Mutating an antibody Fv against a bacterial excinuclease ABC C subunit domain protein

The target, an excinuclease ABC C subunit domain protein: MSPRRDWNVYMIRCTDGSLYTGIATDVQRRFREHRSGGVRAAKYFRGHHPEGIVFSRKVGSRRSALMVEAKIKKASKQVKEALIADPPLIDPWMPTGCKG

The starting Fv: VH: QVQLVESGGGVVQPGGSLRLSCAASGFTDKNSFDHWVRQVPGKGLEWVAIIFEPGGLIYYADSVQGRFTISRDNSKKTLFLRMNSLRAEDTAVYYCAKLNKKIAAFQYWGQGTLVTVSS VL: DIQMTQSPSTLSASVGDRVTITCRASQGVNNYLAWYQQKPGKAPKLLIYKASSLLSGVPSRFSGSGSGTEFTLTITSLQPEDFATYYCQQQYTGYTFGQGTKVEIK

Here is the predicted structure of the unmutated complex.
């Protein structure tokens, strides 16, 4: 029952080992949409089968979540895997005033 | 087998400086998550700092931000904690710890080194 | 910061007893919760990771459960070597340990 106005950043692991980064207000619902393969699923999943959510963090506004998403997308695979393994490593990228 | 060994602890006056070292052996993964965690004698555990060198990822507890510097010498596989402007509340046993990335938890710990800050 | 509150602070138990320790987070931490055992003069030892996964080599009498804000560590048949202090720890945002639960021989 999270507030629907708070945006999260998340990563999904696919069966081929690849990672998908996105934002959503409800990460579990968004994952189910991707997994279903319907019109609401991201195009990426036409060639990559989603296995599970491996990272999720509440950010706040949609604008802030998009900025954090962009930082994750620019990061190397090593850094993305580090965020999954040790989530508080993302804390310095979070917006000012966010408790992370 | 894998091992972490801290050194450099001792007694120092308030305002003083100290450098702790943690020697790692038996680890094969270059991309390690290196942490310092401390424990005030008779009290609980407090996380201090992390370094993950790929990407220059460094993060400190608020209680030590600006006073402590975590660093690593990859050629010697040694983790450091430079502690400046030491205070009585910094008195603790300092552990180096490595996160196991596959399980996302502190699986590997050293024996600890005691830092005492007293007049 | 996320505060982690353990209860009880101390408990007395006999060999063979079932022991349950509770850990409460001030905010949701999903399953980013670990349990450690610590004996005097020793470093903490990892028991449980991701709330409920038992580390290889840890006896099966240890189990973890819970998610979000409420977590438990259970020892189903306490052994002499289990008298120690136990800590929960979250790593969802920051790294915060509970204050510890000392398990003592009755």
């Amino acid at each position: 029952m999270s507030p629907r106005r708070d945006w999260n950043v998340y990563m999904i692991r696919c069966t081929d080992g690849s990672l998908y980064t996105g934002i959503a207000t409800d990460v579990q619902r968004r994952f189910r949409e991707h997994r279903s393969g319907g019109v609401r699923a991201a195009k990426y999943f036409r060639g990559h089968h989603p296995e599970g959510i491996v990272f999720s963090r509440k950010v706040g506004s949609r604008r802030s979540a998009l900025m954090v998403e962009a930082k994750i997308k620019k990061a190397s695979k090593q850094v993305k895997e580090a965020l999954i393994a040790d989530p508080p490593l993302i804390d310095p990228w979070m917006p000012t005033g966010c408790k992370g | 087998q894998v091992q972490l060994v801290e050194s450099g602890g001792g007694v120092v006056q308030p305002g003083g400086s100290l450098r702790l070292s943690c020697a790692a052996s038996g680890f094969t993964d270059k991309n390690s998550f290196d942490h310092w965690v401390r424990q005030v004698p008779g009290k609980g555990l407090e996380w201090v700092a992390i370094i993950f060198e790929p990407g220059g990822l460094i993060y400190y507890a608020d209680s030590v931000q600006g006073r402590f510097t975590i660093s690593r010498d990859n050629s010697k596989k040694t983790l450091f904690l430079r502690m400046n402007s030491l205070r009585a509340e910094d008195t603790a046993v300092y552990y180096c710890a490595k996160l196991n990335k596959k399980i996302a938890a502190f699986q590997y710990w050293g024996q600890g080194t005691l830092v005492t800050v007293s007049s | 910061d996320i505060q982690m509150t353990q209860s009880p602070s101390t408990l007395s138990a006999s060999v063979g007893d079932r022991v349950t320790i509770t850990c409460r987070a001030s905010q949701g931490v999903n399953n980013y919760l670990a349990w450690y055992q610590q004996k005097p003069g020793k470093a903490p030892k990892l028991l449980i990771y991701k709330a409920s996964s038992l580390l290889s080599g840890v006896p099966s009498r240890f189990s973890g459960s819970g998610s979000g804000t409420e977590f438990t560590l259970t020892i189903t048949s306490l052994q002499p070597e289990d008298f120690a202090t136990y800590y929960c720890q979250q790593q969802y945002t920051g790294y915060t340990f509970g204050q510890g639960t000392k398990v003592e021989i009755k």

The site centred on the target's helical stretch from Gln78 to Trp93, with Arg57 on a nearby strand. At the start, target Asp86 was hydrogen-bonded to heavy His35 and light Tyr95. Heavy-chain loops covered target Ala82, Ala85 and Leu89, while light-chain loops met Pro87 and Pro88. Numbering is sequential along each chain.

All structures and outcomes here were computed, with binding predicted from how a model scored the interface.

1. The first mutant was heavy Lys101Leu + light Gln91Glu. The lysine had grazed target Ala85, and the glutamine had rested against Pro88. Predicted affinity decreased sharply. Leu101 packed on Ala85, but Glu91 brought a negative charge near target Asp86, and repulsion was the likely cost.

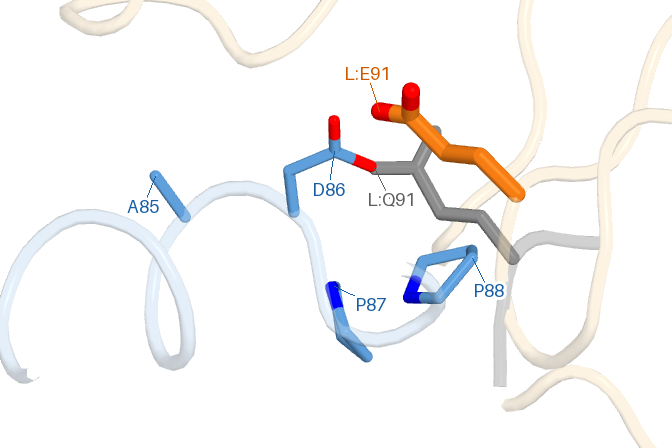
Light Gln91Glu near target Asp86 and Pro88, with the old side chain gray, the new one orange and the target blue. The close-ups each come from a single predicted structure, whose polar contacts are dashed; some don't hold up in repeat predictions, and the text doesn't count them.

2. Heavy Ile58Lys + light Gln91Glu paired the same glutamine replacement with one at the fringe, where the isoleucine had brushed target Pro92. This mutant ranked far lower than the start. Lys58 found no lasting contact, and Glu91 again sat near target Asp86. Two large losses sharing one mutation pointed to the neighbouring acids.

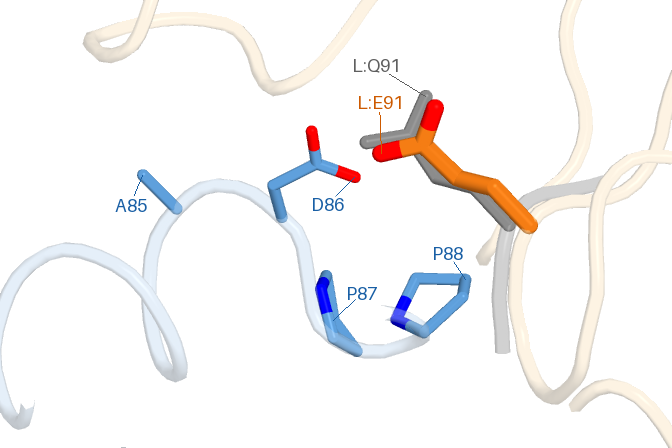
Light Gln91Glu beside target Ala85 to Pro88.

3. Next came heavy Phe52Val + heavy Ile58Leu, at residues that had packed on target Ala82 and skimmed Pro92, respectively. The pair was predicted to impair binding. Leu58 behaved much like isoleucine, whereas Val52 met target Leu89 instead of Ala82, and light Tyr92 lost its backbone bond to Arg57. Valine was probably too short to replace the ring.

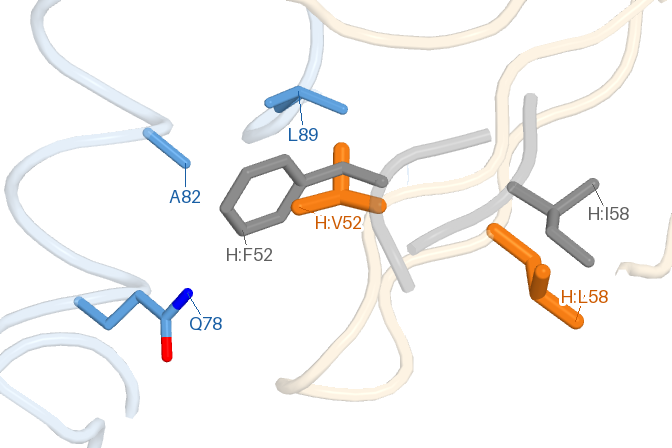
Heavy Phe52Val + heavy Ile58Leu with target Gln78, Ala82 and Leu89.

4. In heavy Gly55Asn + light Tyr95Ile, the glycine had scarcely reached target Val79, while the tyrosine had bonded to Asp86 and packed on it and Pro88. By the score, the mutant was far inferior. It could not be placed reliably on the target. Isoleucine offers neither ring nor hydroxyl, a plausible cause, though losing glycine's flexibility may have contributed.

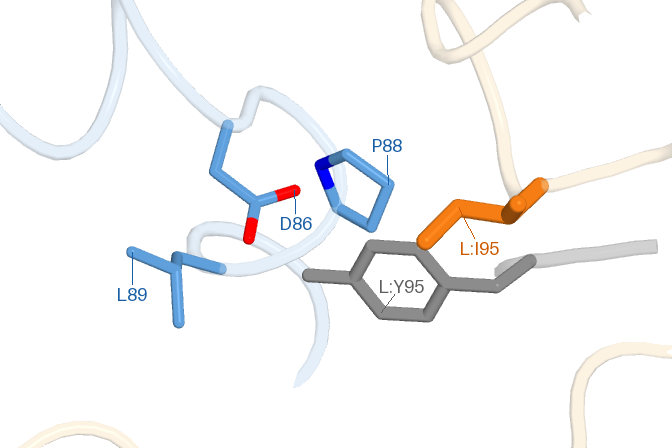
Light Tyr95Ile with target Asp86, Pro88 and Leu89.

5. Heavy Lys101Tyr + light Tyr95Phe revisited the lysine beside target Ala85 and the tyrosine bonded to Asp86. Predicted affinity decreased steeply, and the binding arrangement was again uncertain. Phenylalanine keeps the ring but cannot donate a side-chain hydrogen bond, suggesting that the hydroxyl mattered, although the bulky Tyr101 could have shared the blame.

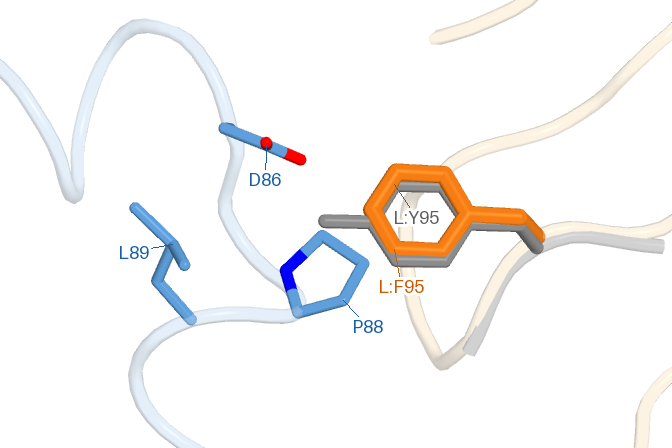
Light Tyr95Phe facing target Asp86 and Pro88.

6. Light Tyr92Phe + light Gly94Leu altered two residues whose backbones had bonded to target Arg57 and Asp91, respectively; the tyrosine had also packed on Arg57. The mutant ranked lower than the start. Phe92 kept its bond but not the packing, and both Leu94 and heavy Tyr59 lacked the former bonds to Asp91. Those losses together may explain the decline.

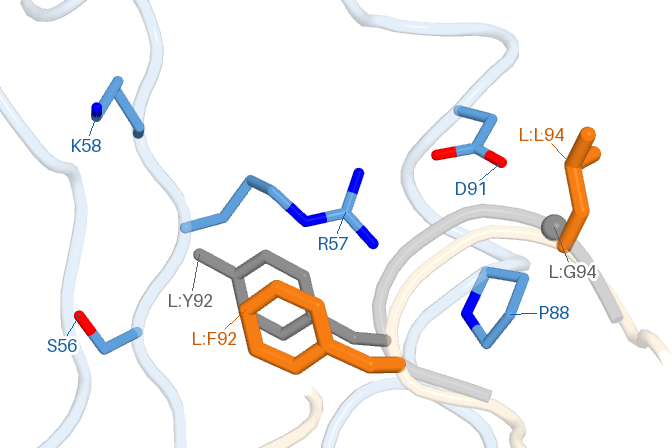
Light Tyr92Phe + light Gly94Leu near target Arg57, Pro88 and Asp91.

7. With heavy Ile50Tyr + light Tyr32Phe, the old residues had leaned on target Leu89 and Pro87, respectively. Predicted affinity increased, making this the best design so far. Tyr50 hydrogen-bonded to the backbone of target Pro88 and Leu89 and packed on both and on Pro92. Heavy Leu57 gained target Trp93, although heavy His35 and Tyr59 lost their hydrogen bonds. Since Phe32 simply kept Pro87, the longer, hydroxyl-tipped Tyr50 seemed the likelier contributor.

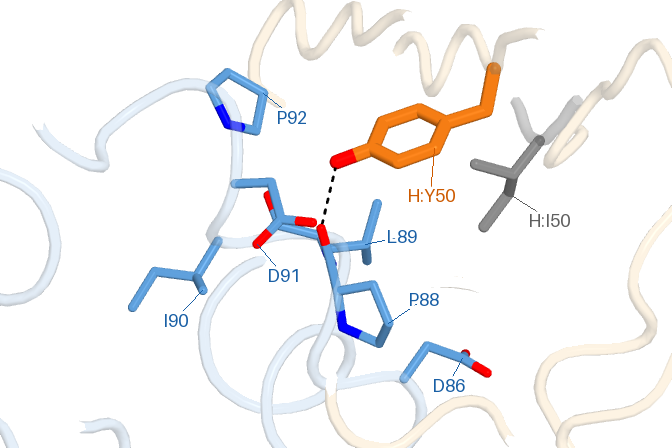
Heavy Ile50Tyr against target Pro88, Leu89 and Pro92.

8. On that background, heavy Tyr59Gln + light Phe32Leu replaced one ring lying on target Asp91, Pro92 and Lys99 and another on Pro87. The ranking hardly moved, and neither mutation was kept. Gln59 touched its neighbours only lightly, Leu32 still covered Pro87, and heavy His35 regained its bond to target Asp86. Neither ring appeared essential.

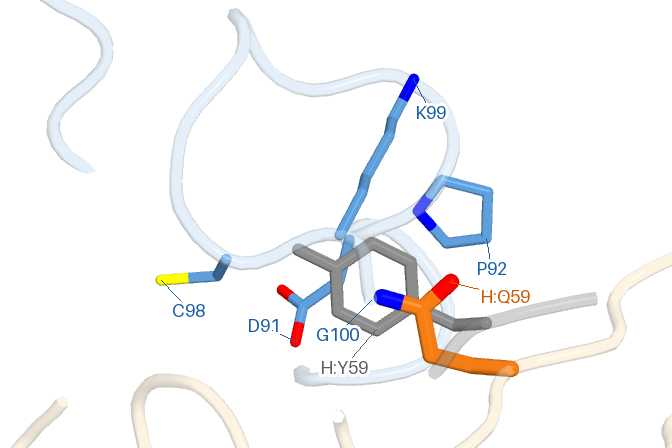
Heavy Tyr59Gln near target Asp91, Pro92 and Lys99.

9. Heavy Phe52Tyr + light Gly94Phe changed a ring spanning target Ala82 and Leu89 and a glycine that by now only grazed Pro88 and Asp91. The mutant was superior by the score and became the best design so far. Tyr52 preserved the packing, while Phe94 remained peripheral, adding a faint touch on target Gly100. The contacts did not explain the gain.

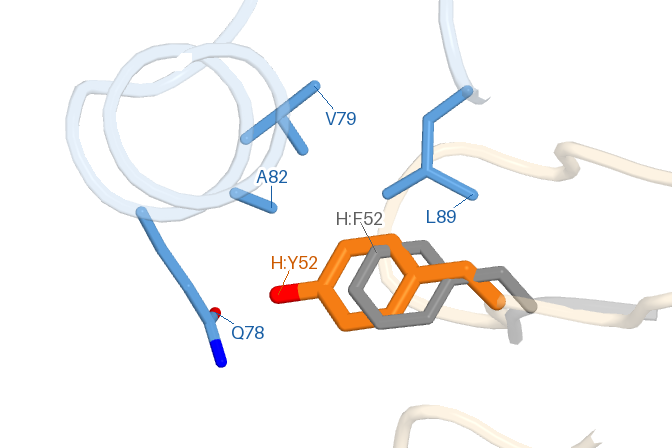
Heavy Phe52Tyr with target Ala82 and Leu89.

10. Heavy Tyr50Phe + heavy Leu57Arg involved the tyrosine bonded to the target backbone and a leucine nestled against target Leu89, Pro92 and Trp93. The combination was predicted to impair binding severely. No dependable model of the complex emerged. Removing the hydroxyl or putting a charge on that nonpolar patch could each have been responsible.

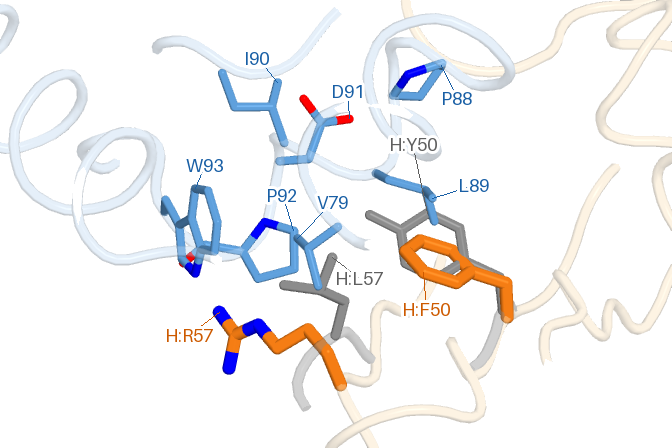
Heavy Tyr50Phe + heavy Leu57Arg, laid onto the earlier design's pose near target Pro88, Leu89, Pro92 and Trp93.

11. In heavy Lys101Leu + light Phe94Ser, both old residues had been marginal, the lysine at target Ala85 and the phenylalanine at Pro88, Asp91 and Gly100. This mutant ranked higher and took over as the best design so far. Leu101 packed on target Ala82 and Ala85, whose methyl groups suit a nonpolar partner, while Ser94 stayed marginal. Light Gln91 gained a hydrogen bond to target Asp86, and heavy Phe33 lost some packing. Leucine's presence here further implicated Glu91 in the first mutant's loss.

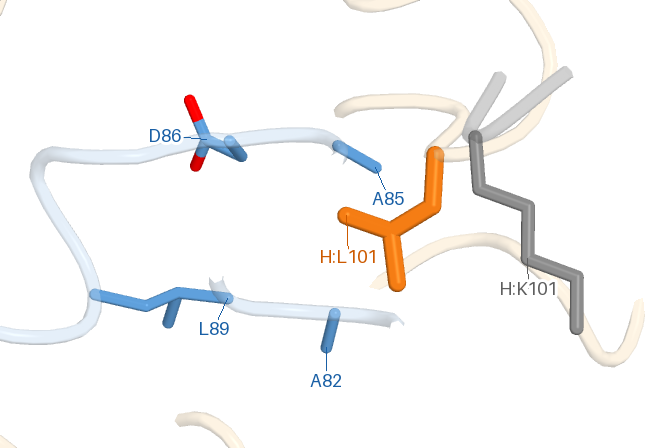
Heavy Lys101Leu beside target Ala82 and Ala85.

12. Heavy Phe33Gly + light Tyr92Trp followed. The phenylalanine had packed on target Leu89, and the tyrosine's backbone had bonded to Arg57. Predicted affinity was essentially unchanged, so the mutations were left behind. Gly33 made no stable contact, Trp92 traded Arg57 for Pro87, and heavy Leu101 reached target Asp86. New packing may have offset what was lost.

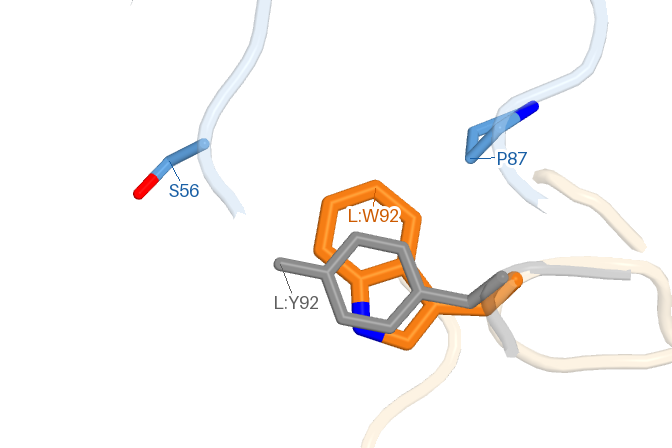
Light Tyr92Trp with target Ser56 and Pro87.

13. Light Thr93Ile + light Tyr95Pro replaced a threonine resting on target Arg57 and the tyrosine bonded to Asp86. By the score, this was inferior to the best design so far. Ile93 barely reached Arg57, and Pro95 retained only target Pro88. A new bond from light Ser94 to target Asp91 apparently could not compensate.

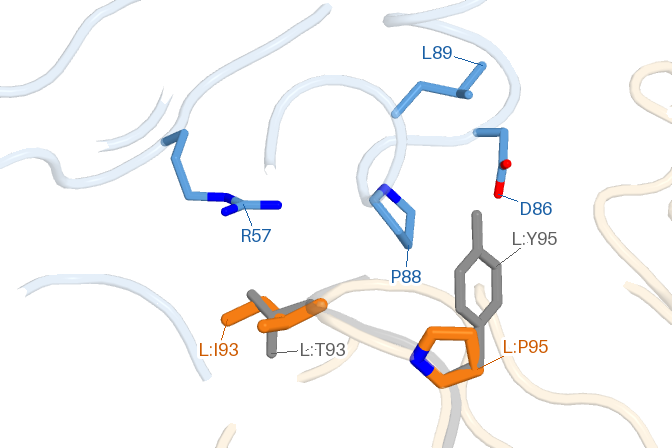
Light Thr93Ile + light Tyr95Pro near target Arg57, Asp86 and Pro88.

14. Heavy Tyr50Thr + heavy Ala104Gly shortened the tyrosine bonded to target Pro88 and Leu89 and an alanine just brushing Ala85. Predicted affinity decreased greatly. Gly104 kept that faint touch, but Thr50 had no consistent target contact. Its hydroxyl presumably sat on too short a side chain to reach the target backbone.

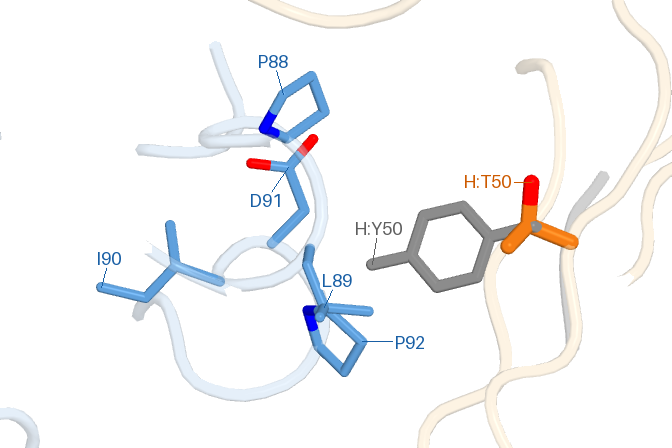
Heavy Tyr50Thr with target Pro88 and Leu89.

15. Heavy Tyr50Leu + light Thr93Lys changed that same tyrosine and the threonine against target Arg57. The mutant ranked lower. Leu50 packed on target Leu89 alone, without hydrogen bonds, and Lys93 still lay on Arg57. Nonpolar packing seemed only a partial substitute for tyrosine, though the adjacent positive charges may also have hurt.

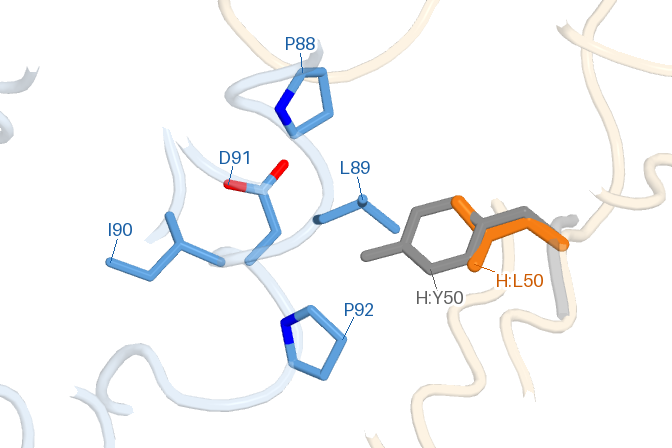
Heavy Tyr50Leu opposite target Pro88 and Leu89.

16. In heavy Phe33Leu + heavy Tyr52Arg, both rings had covered target Leu89, and the tyrosine had also met Ala82. These mutations were predicted to impair binding. Both new residues kept Leu89, but Arg52 missed Ala82, and heavy Pro54 and Leu101 lost target Gln78 and Ala85, respectively. As even glycine had been tolerated at heavy 33, arginine on a nonpolar surface was the likelier cause.

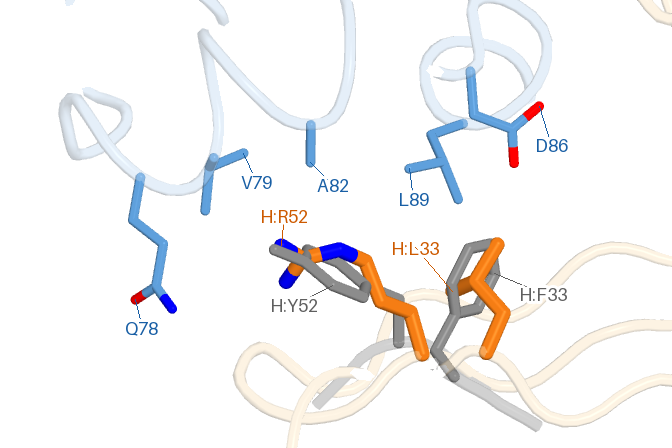
Heavy Phe33Leu + heavy Tyr52Arg near target Ala82 and Leu89.

The best design overall was mutant 11, carrying heavy Ile50Tyr + heavy Phe52Tyr + heavy Lys101Leu + light Tyr32Phe + light Gly94Ser. It ranked far higher than the start, with a confidently predicted interface.

Its sequence: VH: QVQLVESGGGVVQPGGSLRLSCAASGFTDKNSFDHWVRQVPGKGLEWVAYIYEPGGLIYYADSVQGRFTISRDNSKKTLFLRMNSLRAEDTAVYYCAKLNLKIAAFQYWGQGTLVTVSS VL: DIQMTQSPSTLSASVGDRVTITCRASQGVNNFLAWYQQKPGKAPKLLIYKASSLLSGVPSRFSGSGSGTEFTLTITSLQPEDFATYYCQQQYTSYTFGQGTKVEIK

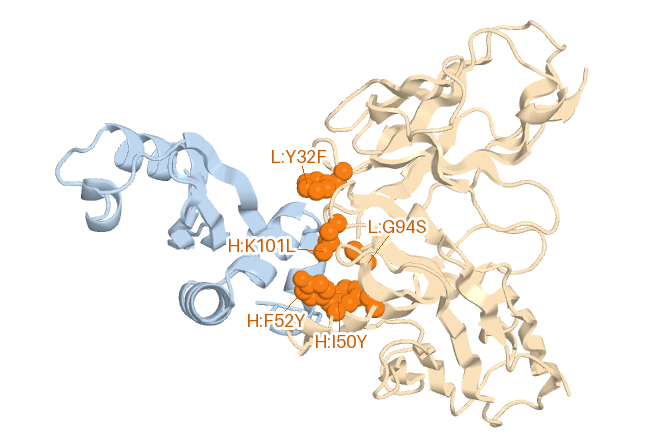
The final complex, with the target pale blue, the Fv pale orange and side chains that differ from the start as orange spheres.

Mutations always came in pairs, so individual roles remained inferences. The predictions favored tyrosine at heavy 50, long enough to pack on target Pro88 and Leu89 and bond to their backbone. Around target Asp86, they favored neutral hydrogen-bond donors, light Tyr95 and Gln91. The nonpolar surface suited an aromatic ring at heavy 52 over Ala82 and Leu89, leucine at heavy 101 over Ala82 and Ala85, and leucine at heavy 57 against Leu89, Pro92 and Trp93. Heavy 33 and 59 and light 32 and 94 seemed more permissive. The predictions argued against an acid beside target Asp86, arginine on the nonpolar patches, and replacing either heavy Tyr50 or light Tyr95.